Client: How does a binder hold a site where greasy leucines, a valine and tyrosines lie among an aspartate, serines and exposed backbone? That is the problem posed by this bacterial DUF3795 domain-containing protein.

The target is: MEHEKGFAYCGLACCLCSENASCPGCRNDGCTGNDWCKHYTCCKEQGFSGCWQCPDFPCDTPMFAKERIRAFATFLQRHPESTLLQVLARNEELGVLYHYEGQLIGDYDSLGDEEAILSYLEHSL

The starting nanobody is: EVQLLESGGGEVQPGGSLRLSCAASGFKVLLMIMSWYRQAPGKQREWVSTIDVLGTLYYAESVKGRFTISRDNAKNTLYLQMSSLRAEDTAVYYCARAKSLFIDPTKESNYAVWGQGTLVTVKP

A model of the two together, with the target as the first chain:
């Protein structure tokens, strides 16, 4: 787990993502493609630390169609970012997979809908 | 460190009951797939029961209706309540924690942490 990468403005766990090897983390700037991302540009313009601070969260976007992303963003709405980092690090040590090999889904996605994923995170406290 | 410690084994008459306990440390039993396995003398270790992270309970056909798996999250302990015990239930019973959240619970290779076991003897 790469703690310094933290979370994206949308709630993606940059610290665990297999697809961001060259990106320092969405909110740390220096990643390619951020200018095309509605979540990035909207949060930068509004001064939000993440989409979970927006009164209109969740937006109708492909990212928020993903149960895991909405659940992680909702958790960040309720708890400090450092808390989710600690939870995810501890779960990784226990064998919880953020992404299965060669995939963009993992154990958190397999728990079910947003409520199931959020409940698992809350129980990890 | 991560550890599992079984207790509650002993000698019992046919038709008797025992409750096995598995005290966990270093992780919360609520958050992982937890299982009971058993090994009779001279036999391969076999799957008995599983509780998954969603709370769904699974049983080997040979123990259905007689054994109940449960957990106490406050005590961080897994249980196996055994009733209507038979001679063929004589074995060393092990608790185990899975490697991940979604695995085939009947495959021994899918478990990362094992207890030392507790002996259950059902007298003839």
């Amino acid at each position: 787990m790469e703690h310094e990468k933290g979370f994206a403005y949308c709630g993606l766990a940059c610290c665990l993502c297999s697809e961001n090897a060259s990106c320092p983390g969405c909110r740390n700037d220096g990643c390619t493609g951020n200018d095309w991302c509605k979540h990035y540009t909207c949060c930068k313009e509004q001064g939000f630390s993440g989409c979970w601070q927006c009164p209109d969260f969740p937006c109708d976007t492909p990212m928020f169609a993903k149960e895991r992303i909405r659940a992680f963003a909702t958790f960040l709405q309720r708890h400090p970012e450092s808390t989710l980092l600690q939870v995810l690090a501890r779960n990784e040590e226990l064998g919880v997979l953020y992404h299965y090999e060669g995939q963009l889904i993992g154990d958190y996605d397999s728990l079910g809908d947003e409520e199931a994923i959020l409940s698992y995170l809350e129980h990890s406290l | 460190e991560v550890q599992l410690l079984e207790s509650g084994g002993g000698e019992v008459q046919p038709g008797g009951s025992l409750r096995l306990s598995c005290a966990a440390s270093g992780f919360k039993v609520l958050l992982m797939i937890m299982s009971w396995y058993r090994q009779a003398p001279g036999k391969q270790r076999e799957w008995v029961s599983t509780i998954d992270v969603l709370g769904t309970l699974y049983y080997a056909e040979s123990v259905k209706g007689r054994f109940t798996i449960s957990r106490d999250n406050a005590k961080n302990t897994l249980y196996l309540q055994m009733s209507s015990l038979r001679a063929e239930d004589t074995a060393v019973y092990y608790c185990a924690r899975a490697k991940s959240l979604f695995i085939d619970p009947t495959k021994e290779s899918n478990y990362a942490v094992w207890g030392q076991g507790t002996l259950v003897t059902v007298k003839p």

Consultant: It has to cover the nonpolar surface while leaving polar groups with partners. Numbering runs sequentially along each chain, not by an antibody scheme. In the binder's CDR1 loop, Phe27 and Met32 rest on target Leu94, while Lys28, Leu30 and Leu31 meet the target's C-terminal end. In CDR3, Ser100, Leu101 and Phe102 gather around target Asp107. Every structure and effect on binding here is a computational prediction, not a measurement.

Client: Does mutating binder Leu30 to Thr favour or disfavour binding?

Consultant: It is predicted to do neither. Leucine lies against target His123, whereas the smaller, more polar threonine makes no lasting contact, so that packing seems dispensable. The starting design remains the reference, the best design so far.

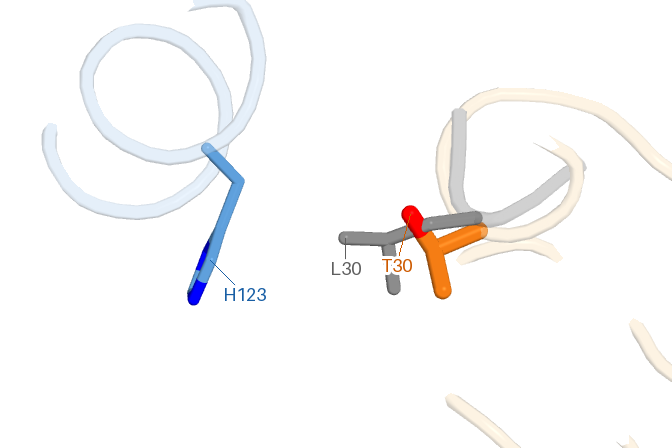
Binder Leu30 to Thr beside target His123, with the old side chain gray, the new one orange and target residues blue. Throughout, dashed lines are the polar contacts of just the one model drawn; a bond that most other predictions lack is treated as absent in the text.

Client: What does Phe102 to Ile in CDR3 do to binding strength?

Consultant: Predicted strength falls sharply. The phenylalanine ring covers target Asp107, Ser110 and Leu111, and with isoleucine the binder has no reliable placement. Both are hydrophobic, so the ring's reach and flat shape probably matter. Phe102 stays.

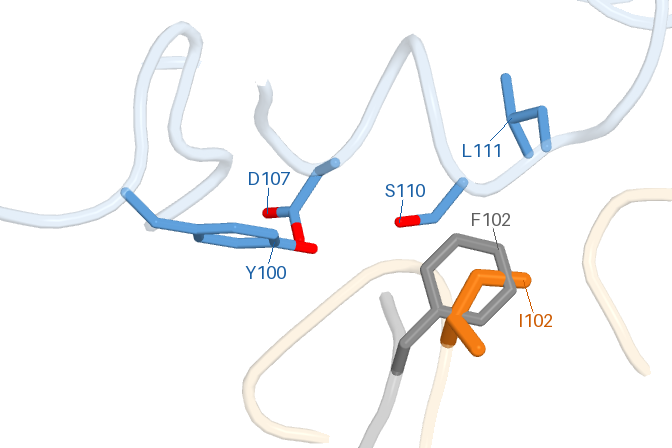
Binder Phe102 to Ile near target Tyr100, Asp107, Ser110 and Leu111.

Client: Does Lys28 to Trp in CDR1 improve recognition of the target?

Consultant: No, modelled recognition worsens, and lysine stays. It hydrogen-bonds to the backbone of target His123 and Leu125, while the tryptophan variant's position is uncertain. A rigid indole may be unable to reach backbone oxygens as a flexible amine does.

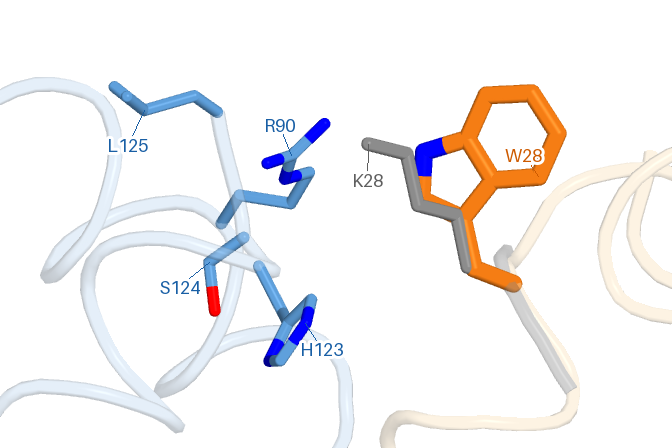
Binder Lys28 to Trp near target Arg90, His123, Ser124 and Leu125.

Client: Would changing binder Leu31 to Met make it bind less well than the reference?

Consultant: Yes, it is expected to bind far less well. Leu31 nestles against target Tyr120, His123 and Ser124, and its backbone hydrogen-bonds to Tyr120. Methionine yields no dependable arrangement, perhaps because its longer, floppier chain fits that surface poorly. The mutation is dropped.

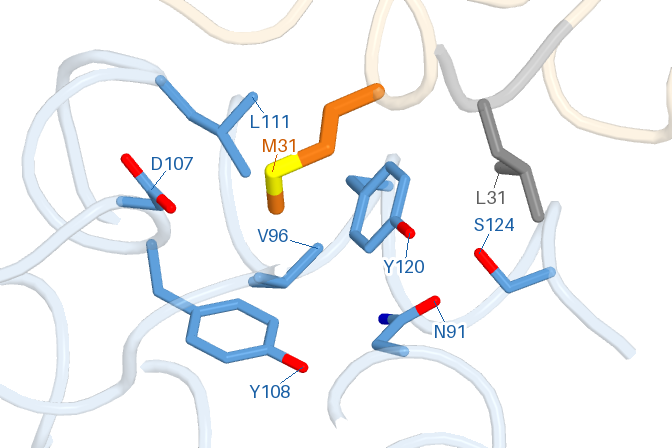
Binder Leu31 to Met among target residues including Val96, Leu111, Tyr120 and Ser124.

Client: Is Ser100 to Tyr in CDR3 favourable for binding?

Consultant: It is strongly unfavourable in the prediction, so serine stays. Its small hydroxyl hydrogen-bonds to target Asp107. Tyrosine also has a hydroxyl, yet this variant cannot be placed with confidence, and its bulky, stiff ring may be hard to accommodate.

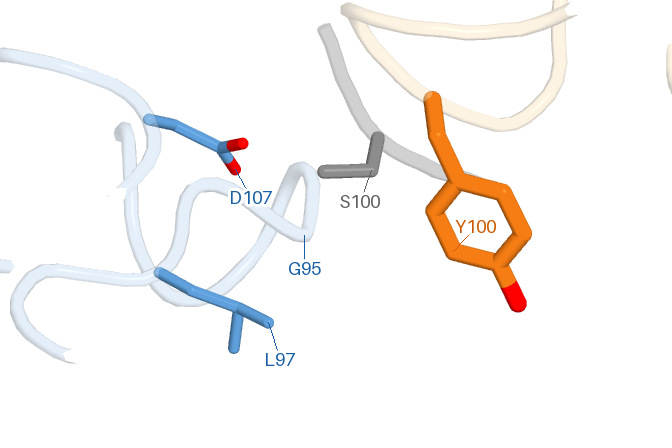
Binder Ser100 to Tyr near target Gly95, Leu97 and Asp107.

Client: How does the neighbouring mutation, Lys99 to Met, affect binding strength?

Consultant: Computed strength decreases greatly, and the reference stands. Binder Lys99 only grazes target Leu94 and Gly95, yet replacing it with uncharged methionine leaves no convincing bound structure. Such light contacts do not explain the loss.

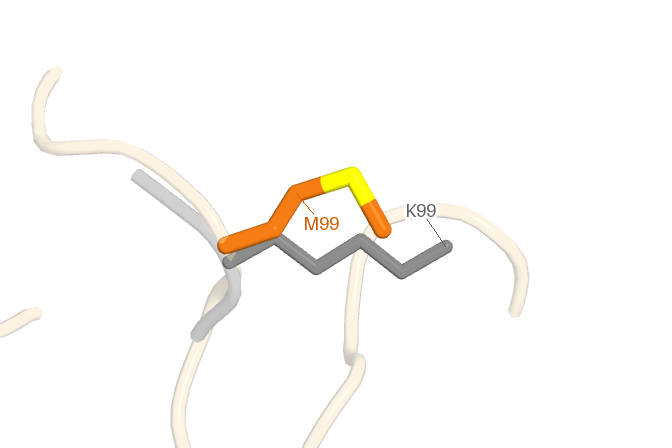
Binder Lys99 to Met, with no target residue close enough to be drawn.

Client: Does the binder recognise its target better with Leu31 to Trp?

Consultant: No, predicted recognition is much worse. Leucine's fit against target Tyr120, His123 and Ser124 gives way to an unresolved binding mode. Since methionine also fares badly, this position appears to need leucine's shape as well as its greasiness. Leu31 is kept.

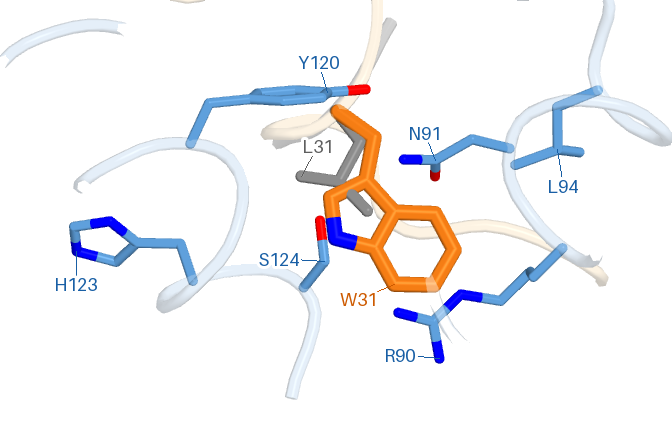
Binder Leu31 to Trp among target residues including Leu94, Tyr120, His123 and Ser124.

Client: Would the binder's Lys28 to Tyr variant bind less well than the reference?

Consultant: Yes, less well by prediction, so it is set aside. No trustworthy arrangement replaces lysine's bonds to the backbone of target His123 and Leu125. Both aromatics lose ground, suggesting that the end of the target chain suits a slender, positively charged donor.

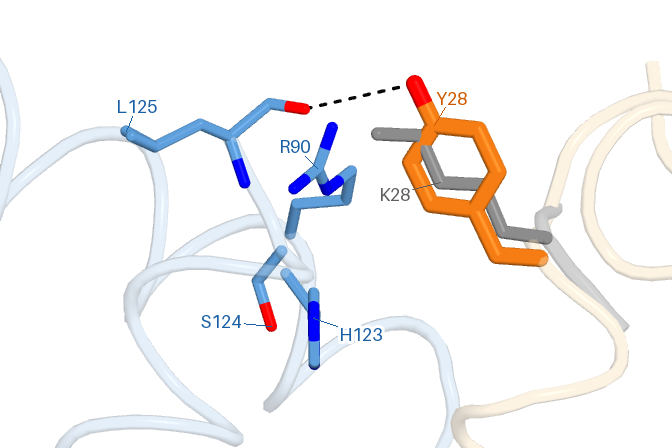
Binder Lys28 to Tyr near target Arg90, His123, Ser124 and Leu125.

Client: Does binder Ser100 to Arg help or hinder binding?

Consultant: Neither, as modelled. Arginine replaces serine's hydrogen bond to target Asp107 with a salt bridge and leans on target Leu97. Its flexibility may let it fit where tyrosine struggles, while the cost of ordering and desolvating it may cancel the gain. The reference is unchanged.

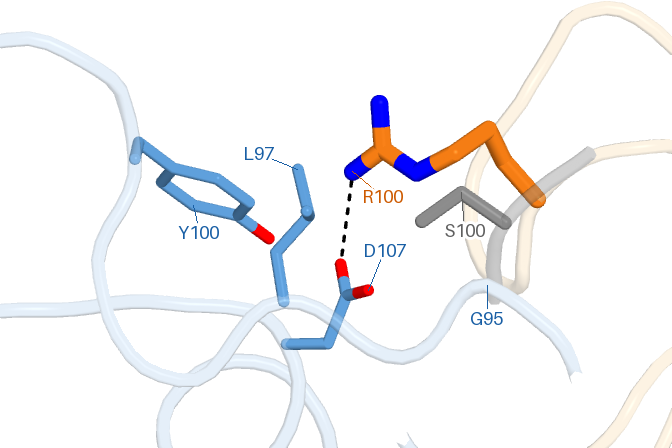
Binder Ser100 to Arg near target Gly95, Leu97, Tyr100 and Asp107.

Client: What is the impact of Leu54 to Lys in CDR2 together with Asn110 to Asp in CDR3?

Consultant: Predicted binding strength drops steeply, and the pair is not kept. In the reference, binder Leu54 just brushes target Leu111 and binder Asn110 has no persistent contact. The variant adds two charged groups and has no well-defined placement, but neither mutation can be blamed alone.

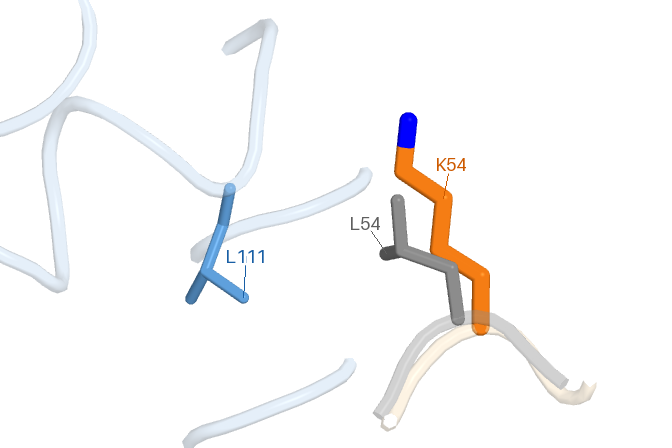
Binder Leu54 to Lys near target Leu111, with the variant laid onto the earlier design's pose.

Client: Does Ala98 to Gly in CDR3 improve recognition?

Consultant: Yes, predicted recognition improves, and this variant becomes the reference. Neither residue makes steady contact with the target, but contacts shift elsewhere. Binder Leu54 settles onto target Leu111, and binder Ser100 trades its hydrogen bond to target Asp107 for packing against Leu97. Removing the methyl group may free the loop to seat differently.

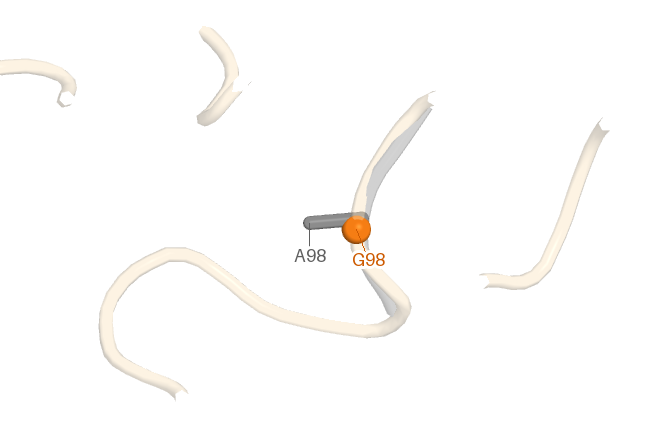
Binder Ala98 to Gly, with no target residue near enough to be shown.

Client: Would binder Ser100 to Gly bind less well than this new reference?

Consultant: No, it is expected to bind about as well. Serine's packing against target Leu97 goes, and glycine only skims target Gly95 and Asp107. The side chain apparently contributes little here, though with no gain the reference keeps serine.

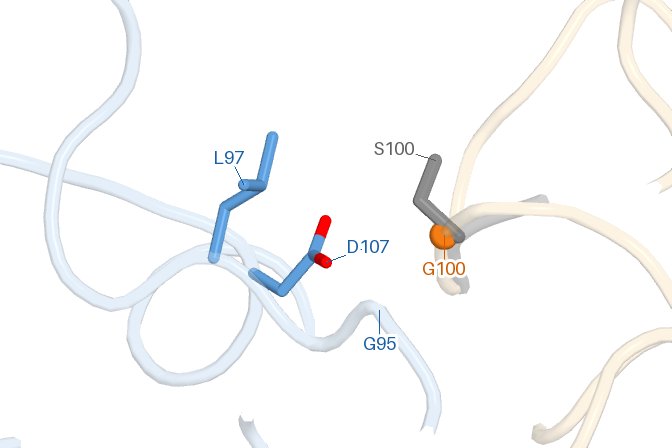
Binder Ser100 to Gly near target Gly95, Leu97 and Asp107.

Client: Do Arg97 to Tyr and Phe102 to Tyr, together in CDR3, favour binding?

Consultant: They are computed to disfavour it heavily, and neither is carried forward. In the reference, Arg97 hydrogen-bonds to the backbone of target Leu94, and Phe102 lies across target Asp107, Ser110 and Leu111. How the variant would sit is unclear. Burying a new hydroxyl or losing arginine could each be costly, and this pair cannot separate them.

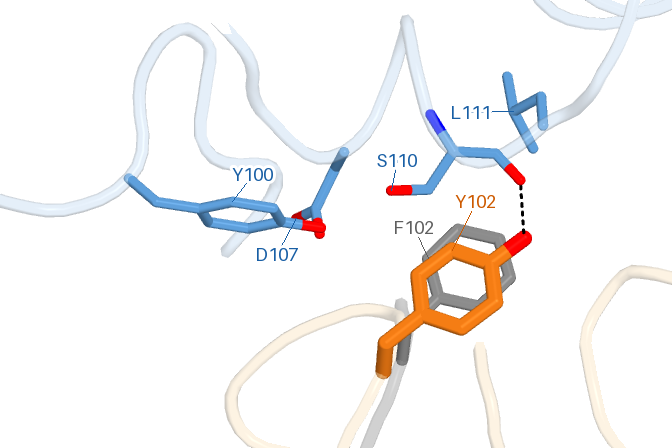
Binder Phe102 to Tyr near target Tyr100, Asp107, Ser110 and Leu111.

Client: How does binding strength respond to binder Leu30 to His combined with Leu54 to Lys?

Consultant: Predicted strength increases, and both mutations join the reference. His30 has only a glancing contact with target His123, where leucine packs more fully. Lys54 keeps the contact with target Leu111 and adds a hydrogen bond to the backbone of target Ser110, as suits a hydrocarbon stem tipped with an amine.

That bond is a plausible contributor, but neither mutation is isolated. Lys54 also appears in the much poorer variant with binder Asp110 and Ala98, so the accompanying residues seem to matter.

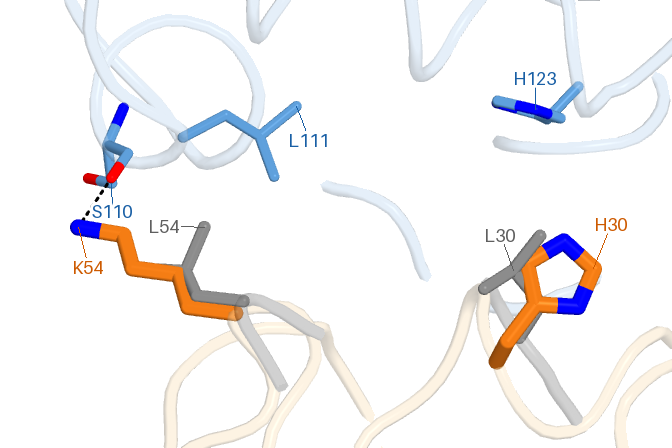
Binder Leu54 to Lys and Leu30 to His with target Ser110, Leu111 and His123.

Client: Does binder Arg97 to Tyr on its own improve recognition?

Consultant: No, modelled recognition worsens, so arginine stays. Tyrosine still hydrogen-bonds to the backbone of target Leu94, so the contacts do not account for the decline. Arginine's charge or its support of the loop may matter.

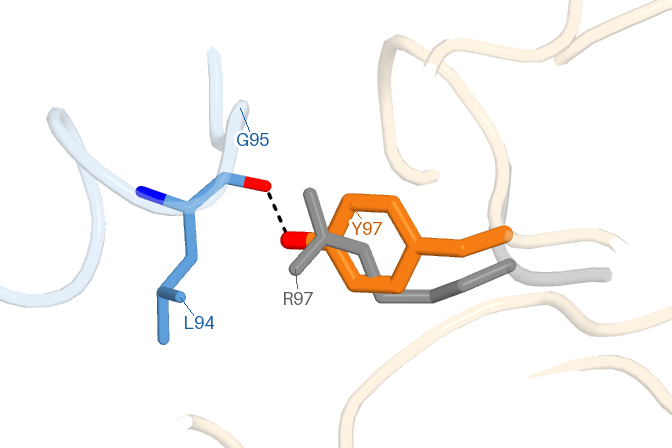
Binder Arg97 to Tyr near target Leu94 and Gly95.

Client: Which design comes out best overall?

Consultant: The one carrying Leu30 to His, Leu54 to Lys and Ala98 to Gly. It is predicted to bind far better than the start, with moderate confidence in its interface.

Its sequence is: EVQLLESGGGEVQPGGSLRLSCAASGFKVHLMIMSWYRQAPGKQREWVSTIDVKGTLYYAESVKGRFTISRDNAKNTLYLQMSSLRAEDTAVYYCARGKSLFIDPTKESNYAVWGQGTLVTVKP

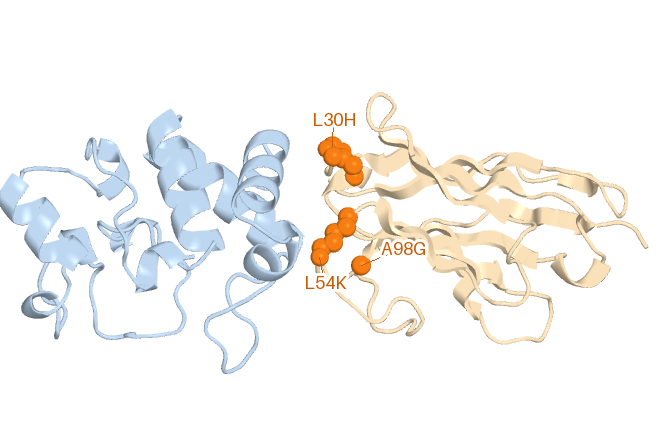
The whole final complex, with the target pale blue, the binder pale orange and side chains that differ from the start as orange spheres.

Client: What does this target want from a binder?

Consultant: The predictions favour closely fitted hydrophobic side chains, flanked by donors that reach the target's backbone. Binder Leu31 suits the surface at target Tyr120, His123 and Ser124, and binder Phe102 the one at Asp107, Ser110 and Leu111. Binder Phe27 and Met32 cover target Leu94, while binder Leu101 meets Val96, Asp107 and Tyr120 and bonds to Asp107 through its backbone, though no variant tests those three.

The favoured donors are long and positively charged: binder Lys28 for target His123 and Leu125, Arg97 for Leu94 and, alongside His30 and Gly98, Lys54 for Ser110. Glycine is preferred to alanine at binder position 98, apparently indirectly. Position 30 looks tolerant, and position 100 accepts serine, arginine or glycine.

The predictions argue against aromatics at binder position 28, methionine or tryptophan at 31, tyrosine at 97 or 100, and isoleucine at 102. They also favour keeping Lys99 over methionine, however little it touches the target.